Researcher: The target is a nuclear transport factor 2 family protein from Rhodobacterales.

Target sequence: MTEKALQQILDRQEIEAMNRQFAGALDGGTVEQFLAIFTEDVDYRSGGRVLQGHAALREFFEVRAAAGRVTRHLMSGLDIAFDGSEAALARSTWLTFAGAGAVPVANCTPFLVADVGDDCVRTAEGWRINRRVITPIFRNPEIAGPVGQIAGRP

Starting binder: GLSEEELAELYPWVKKQLRPLVKELKKAQKEDAANKAKYGPDGPATKATEAKIAKIQQQMNALLNLFPD

This is the structural model for those sequences.
């Protein structure tokens, strides 16, 4: 086994670990754990929402924590295509539950199934996600927000 | 429901709605801490501020649920 082939095996494990850290951070971790998997200038897109860089992601995480949001993010189907030793494209499918209040939350139906596409880059400090695109594939209409009831909506 | 493009155009407005809710939440949490200290966890005033906090959080989650995390 070549040194480059061994490094790619280790790189796959690191990219997998970033995805576990994404879920762990949002599902009860810290904003520092959340930010650590992204480059400073990350382009983060979720259902059309654009969050550019660590400052936007920090605000997002902190508002989410203040709301007492209870989530579980379950990943499957991680597929990684390397582009040389310094870049990779990762794709995965995520099943998400979302609610609020005391656990156990009285809701066992999924919030969302989404596809996630990532541009990953190797930095001096390890692999990071530089672009994440989260595309809803299945949405639970019973958990949708009250958009039609919001005064001043554009 | 709204398309992804419509949701993208809506997000600046959603942020605008969330900001005052965060401010209201902080105020209610301060009131709740004071009520717990003065009246205990089961007093009517404490129950009222707990309900207020829950309602604000429900409003915040309804907005957050428009987008994947």

Modeller: Every structure and outcome here is a computed prediction, not a laboratory measurement.

Researcher: The first trial is F to Y at position 67, in the binder's tail, against target R49. What happens?

Modeller: The mutation is predicted to stabilize the complex and becomes the baseline. Tyrosine still rests on R49, and binder D69 now packs against target R69. No new hydrogen bond explains the gain.

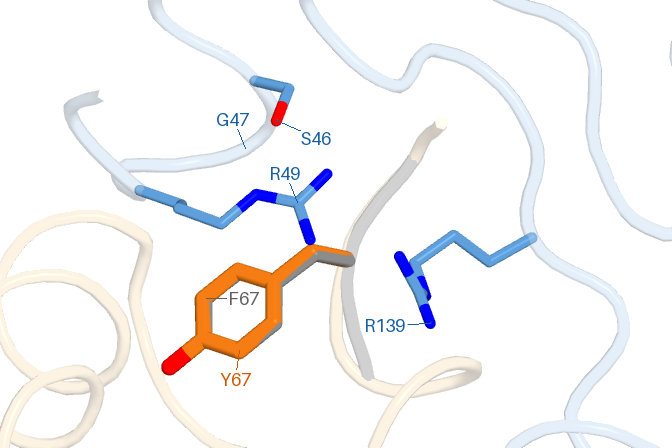
F to Y at position 67 near target R49, with the old side chain gray, the new orange and target residues blue. Throughout, dashed lines are the polar contacts of just the one model drawn; the description keeps to bonds found in a majority of the models.

Researcher: What about Y to Q at position 11, where the first helix touches target R49 and L51?

Modeller: The modelled interaction gets much weaker. Glutamine keeps R49 and hydrogen-bonds to the target's V50 backbone, but loses L51. In this background, that bond may not repay the lost aromatic packing.

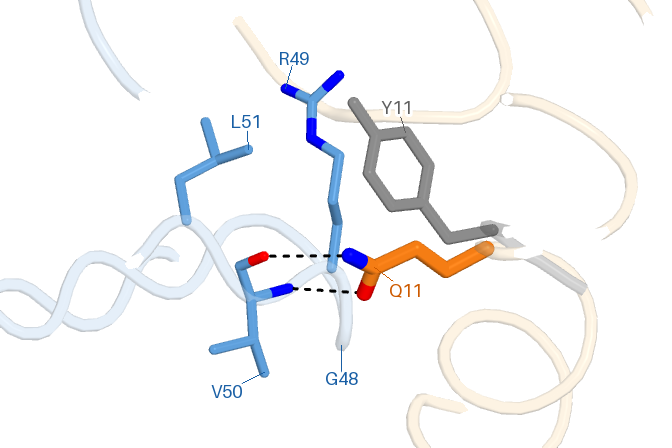
Y to Q at position 11, with target R49, V50 and L51.

Researcher: And Q to R at position 57? This second-helix glutamine bonds to the target's A66 backbone and touches A67.

Modeller: Predicted binding is about the same, so the baseline stays. Arginine makes the same contacts, probably leaving its charge little to add.

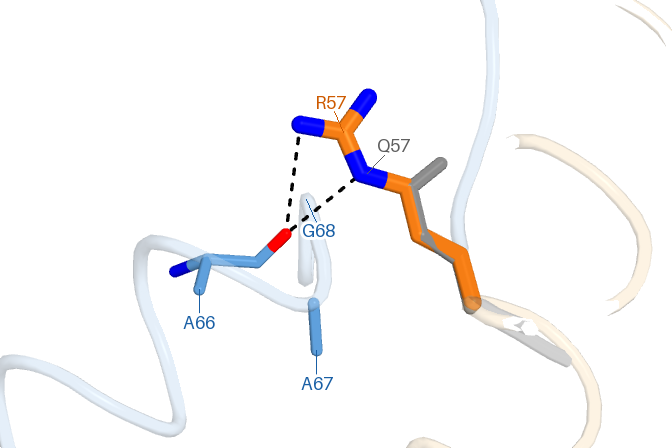
Q to R at position 57, with target A66 and A67.

Researcher: Binder K16, in the first helix, has no steady target partner. What does K to E at position 16 do?

Modeller: The prediction hardly moves, and lysine stays. Glutamate finds no partner either, which likely explains why reversing the charge is tolerated.

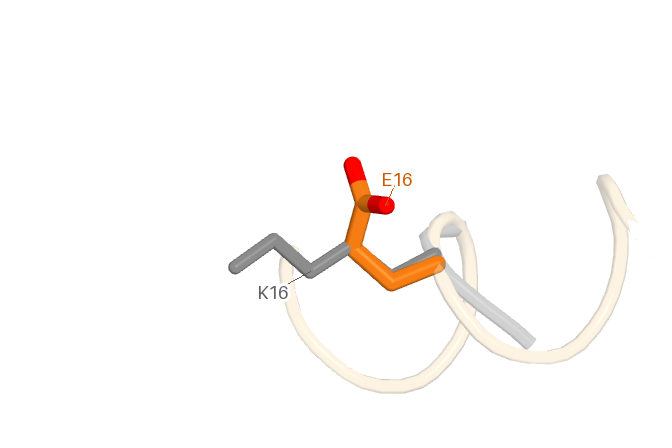
K to E at position 16, with no target residue close enough to draw.

Researcher: How about Y to D at position 67, replacing the ring against target R49?

Modeller: That is predicted to bind far worse. Aspartate touches R49 and bonds to the target's G48 backbone, but binder E4 and A8 lose their packing on that loop. A ring seems to suit this spot better than an opposite charge.

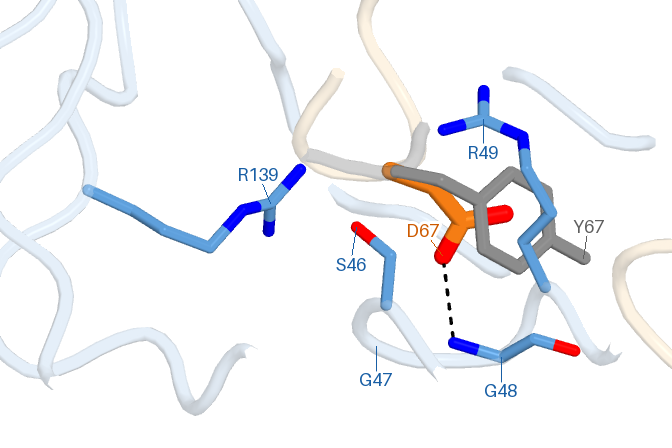
Y to D at position 67, with target G48 and R49.

Researcher: Take Y to Q at position 11, K to L at 15, L to V at 25 and Q to R at 57 together. Binder Y11 touches target R49 and L51, K15 has no steady partner, and L25 and Q57 meet target A66.

Modeller: The modelled interaction gets stronger, and all four enter the baseline. Binder Q11 bonds to the target's V50 backbone, L15 grazes target E59, V25 keeps target A66, and R57 adds target G68. Binder V22 and L64 gain packing on target A66 and V63, respectively, suggesting a snugger fit along that helix. No single mutation can take credit, and Q11 alone is harmful, so context matters.

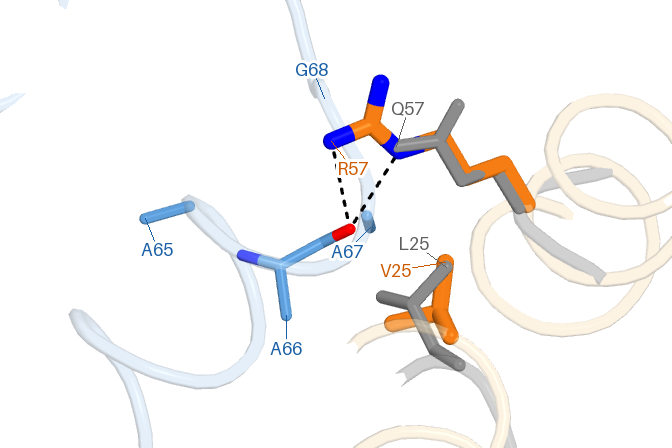
Q to R at position 57 and L to V at 25, with target A66, A67 and G68.

Researcher: What of W to Y at position 13? This first-helix tryptophan covers target I150 and G152 through P154, bonding to the G152 backbone.

Modeller: Predicted binding holds level, and tryptophan stays. Tyrosine loses the bond and I150, but binder L10 picks up I150, perhaps compensating.

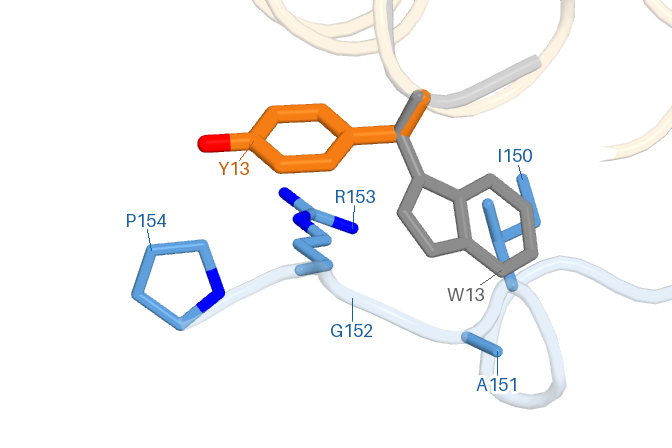
W to Y at position 13, with target I150 through P154.

Researcher: Consider L to M at position 10, L to V at 15, L to R at 64 and Y to R at 67. The first two graze target R153 and E59; binder L64 touches target V63 and R69, and Y67 target R49.

Modeller: They are predicted to destabilize the complex greatly. No reliable pose emerges, so new contacts are unknown. Adding two arginines near the target's own may cause repulsion.

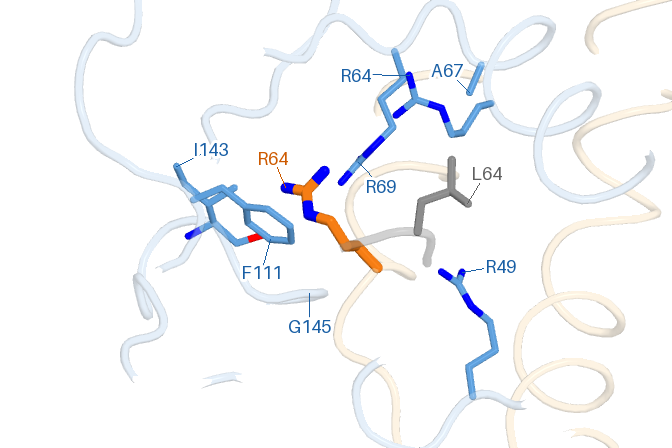
L to R at position 64, laid onto the earlier design's pose, near target R49, R64 and R69.

Researcher: And P to N at position 68? This tail proline nestles against target S46, G47, L112, I134 and P136, with backbone bonds to S46 and R49.

Modeller: Much weaker binding is predicted. Asparagine keeps those bonds and adds one to target R139, but loses G47, I134 and P136. This largely nonpolar pocket probably prefers proline's rigid, nonpolar ring.

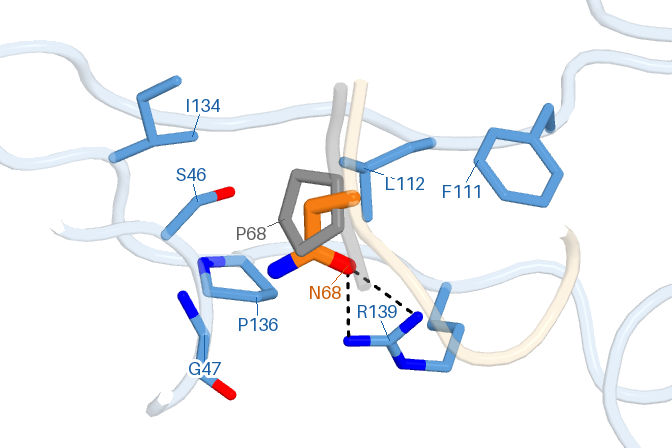
P to N at position 68, with target L112, I134, P136 and R139.

Researcher: What about V to F at position 25, M to I at 60, L to Y at 64 and Y to F at 67? The old residues touch target A66, A66 and A67, V63 and R69, and R49, respectively.

Modeller: The design is predicted to bind far worse. Binder Y64 adds target F60 and R64, but binder N61 loses its bond to target R69, and V22 leaves target A66. Extra bulk may disturb the fit, though no mutation is isolated.

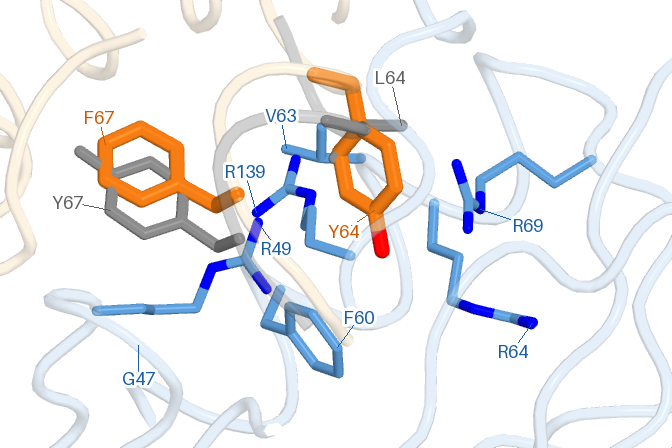
L to Y at position 64 and Y to F at 67, with target R49, F60 and R69.

Researcher: Does L to Y at position 15 matter, where the first helix only brushes target E59?

Modeller: The modelled interaction is essentially unchanged, so leucine stays. Tyrosine packs against target E59 and R49 and hydrogen-bonds to R49, yet these contacts bring no evident benefit.

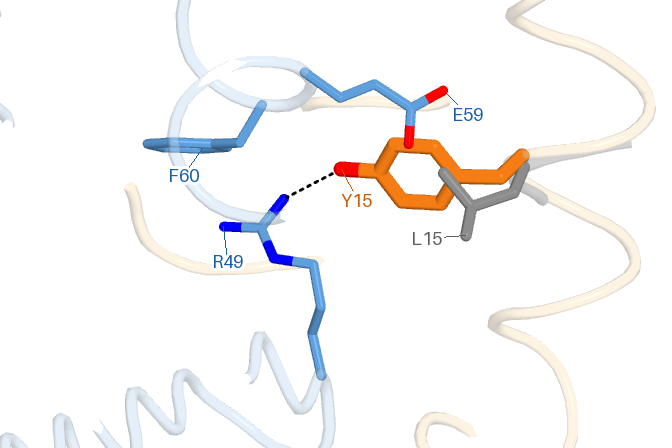
L to Y at position 15, with target R49 and E59.

Researcher: And N to Q at position 65? This second-helix asparagine hydrogen-bonds to target R69, R139 and I143, and touches F111 and A144.

Modeller: It is predicted to destabilize the complex. Glutamine merely skims target R139, I143 and A144, and binder N61 loses its bond to target R69. One extra methylene probably misplaces the amide.

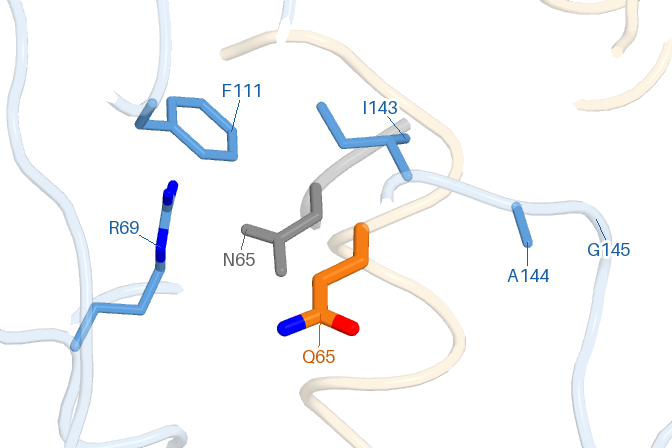
N to Q at position 65, with target R69, F111 and I143.

Researcher: Take L to I at position 18, R to K at 19, N to M at 61 and L to Q at 64. Their target partners are V63, E59, A67 and R69, and V63 and R69, respectively.

Modeller: The modelled interaction gets far weaker. The first two keep their partners, but binder M61 trades hydrogen bonds for packing. Binder Q64 bonds to the target's V63 backbone, while P68 loses its backbone bonds. A disrupted polar network may be responsible.

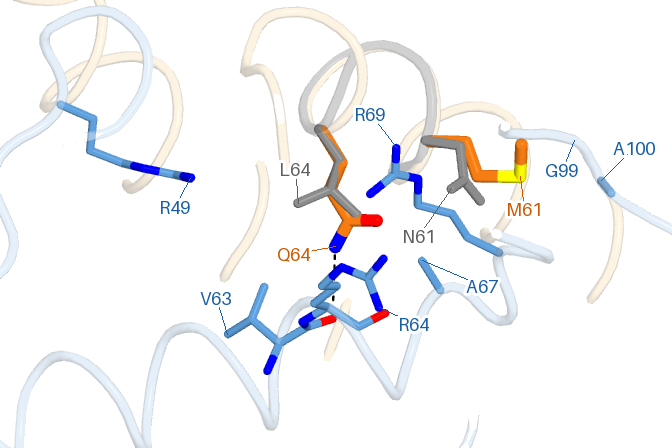
L to Q at position 64 and N to M at 61, with target V63, A67 and R69.

Researcher: How does L to M at position 10 fare, where the first helix just reaches target R153?

Modeller: It is predicted to bind about equally and is not kept. Methionine packs more fully on R153, apparently a contact of little consequence.

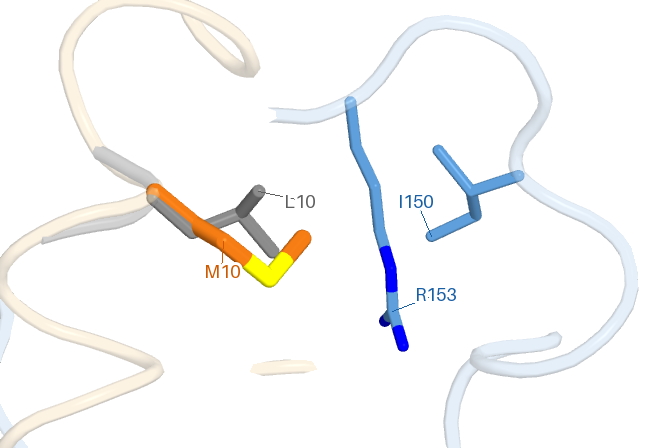
L to M at position 10, with target I150 and R153.

Researcher: Consider Q to Y at position 11, V to Y at 25, L to F at 64 and N to H at 65. Their target partners include V50, A66, V63 and R69, respectively.

Modeller: A large destabilization is predicted. Binder Y11 regains target L51 and F64 reaches target F60, but H65 loses target F111, A144 and the I143 bond. Binder N61 again loses its bond to target R69. The rings may crowd this network.

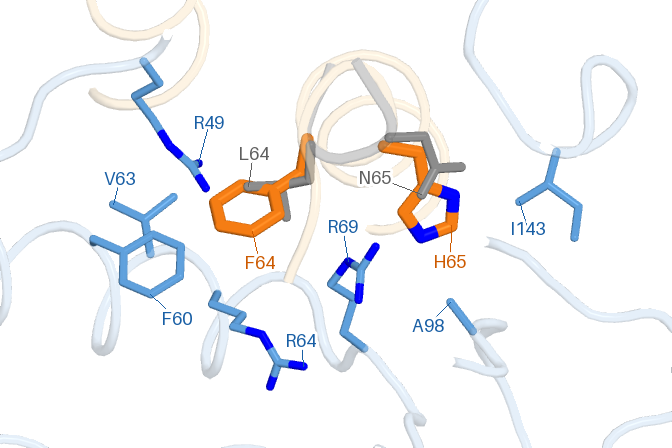
N to H at position 65 and L to F at 64, with target F60, R69 and I143.

Researcher: And M to L at position 60, where the second helix lies against target A66 and A67?

Modeller: Predicted binding barely changes, and methionine stays. Leucine keeps only A67, which may suffice, while binder L64 gains target F60.

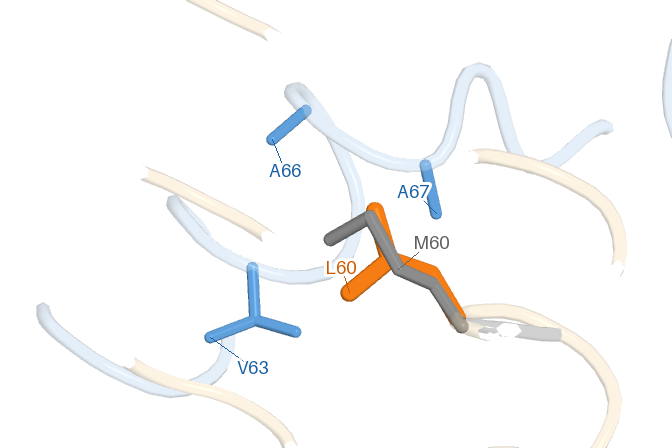
M to L at position 60, with target A66 and A67.

Researcher: What of R to M at position 57, M to K at 60, L to H at 66 and D to E at 69? The first two meet target A66 and A67, binder L66 meets target R139 and G145, and D69 forms salt bridges with target R64 and R69.

Modeller: The variant is predicted to bind far worse, with no trustworthy pose. A longer terminal acid might fit poorly between the arginines, but the four effects cannot be separated.

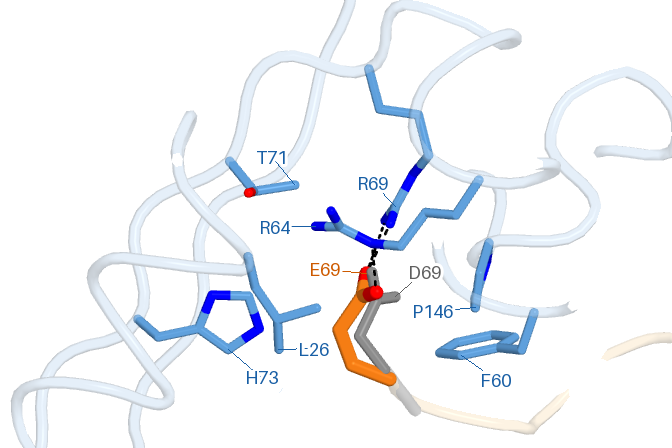
D to E at position 69, with target F60, R64 and R69.

Researcher: And Q to R at position 11, A to S at 62, N to Y at 65 and P to Q at 68? Their target partners include R49, P146, R69 and L112, respectively.

Modeller: The modelled interaction gets much weaker, and the pose shifts. Binder Q68 leaves the proline pocket for target F60, R64 and R69, Y65 loses asparagine's hydrogen bonds, and R11 sits near positively charged target R49 and R139. Each could contribute.

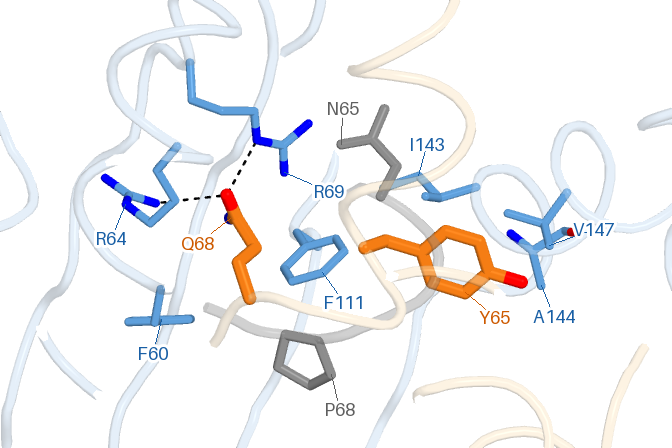
P to Q at position 68 and N to Y at 65, with the old binder laid onto the new pose, near target F60, R69 and F111.

Researcher: Which design is best overall?

Modeller: The baseline from the sixth trial, carrying Q11, L15, V25, R57 and Y67, is predicted to bind far better than the start.

Final binder: GLSEEELAELQPWVLKQLRPLVKEVKKAQKEDAANKAKYGPDGPATKATEAKIAKIRQQMNALLNLYPD

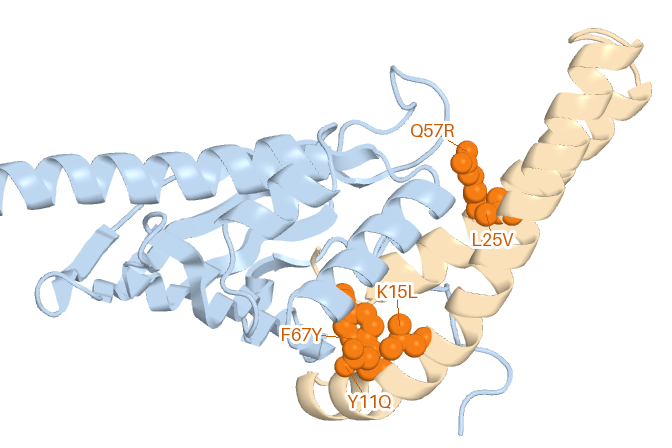
The final complex, with the target pale blue, the binder pale orange and side chains that differ from the start as orange spheres.

Researcher: What does this target want from a binder?

Modeller: The predictions favor a closely fitted C-terminal segment: asparagine at 65 for hydrogen bonding, tyrosine at 67 against target R49, and proline at 68 against target L112, I134 and P136. They also favor keeping binder N61, a modest nonpolar L64, and D69 between target R64 and R69, though that evidence comes only from combined mutations.

Binder positions 10, 13, 15, 16, 57 and 60 tolerate the single substitutions tried, while position 11 depends on context. Avoid aspartate at 67, polar replacements at 68 and larger residues at 65, and be wary of combinations that add bulk at 25 and 64 or positive charge beside the target's arginines.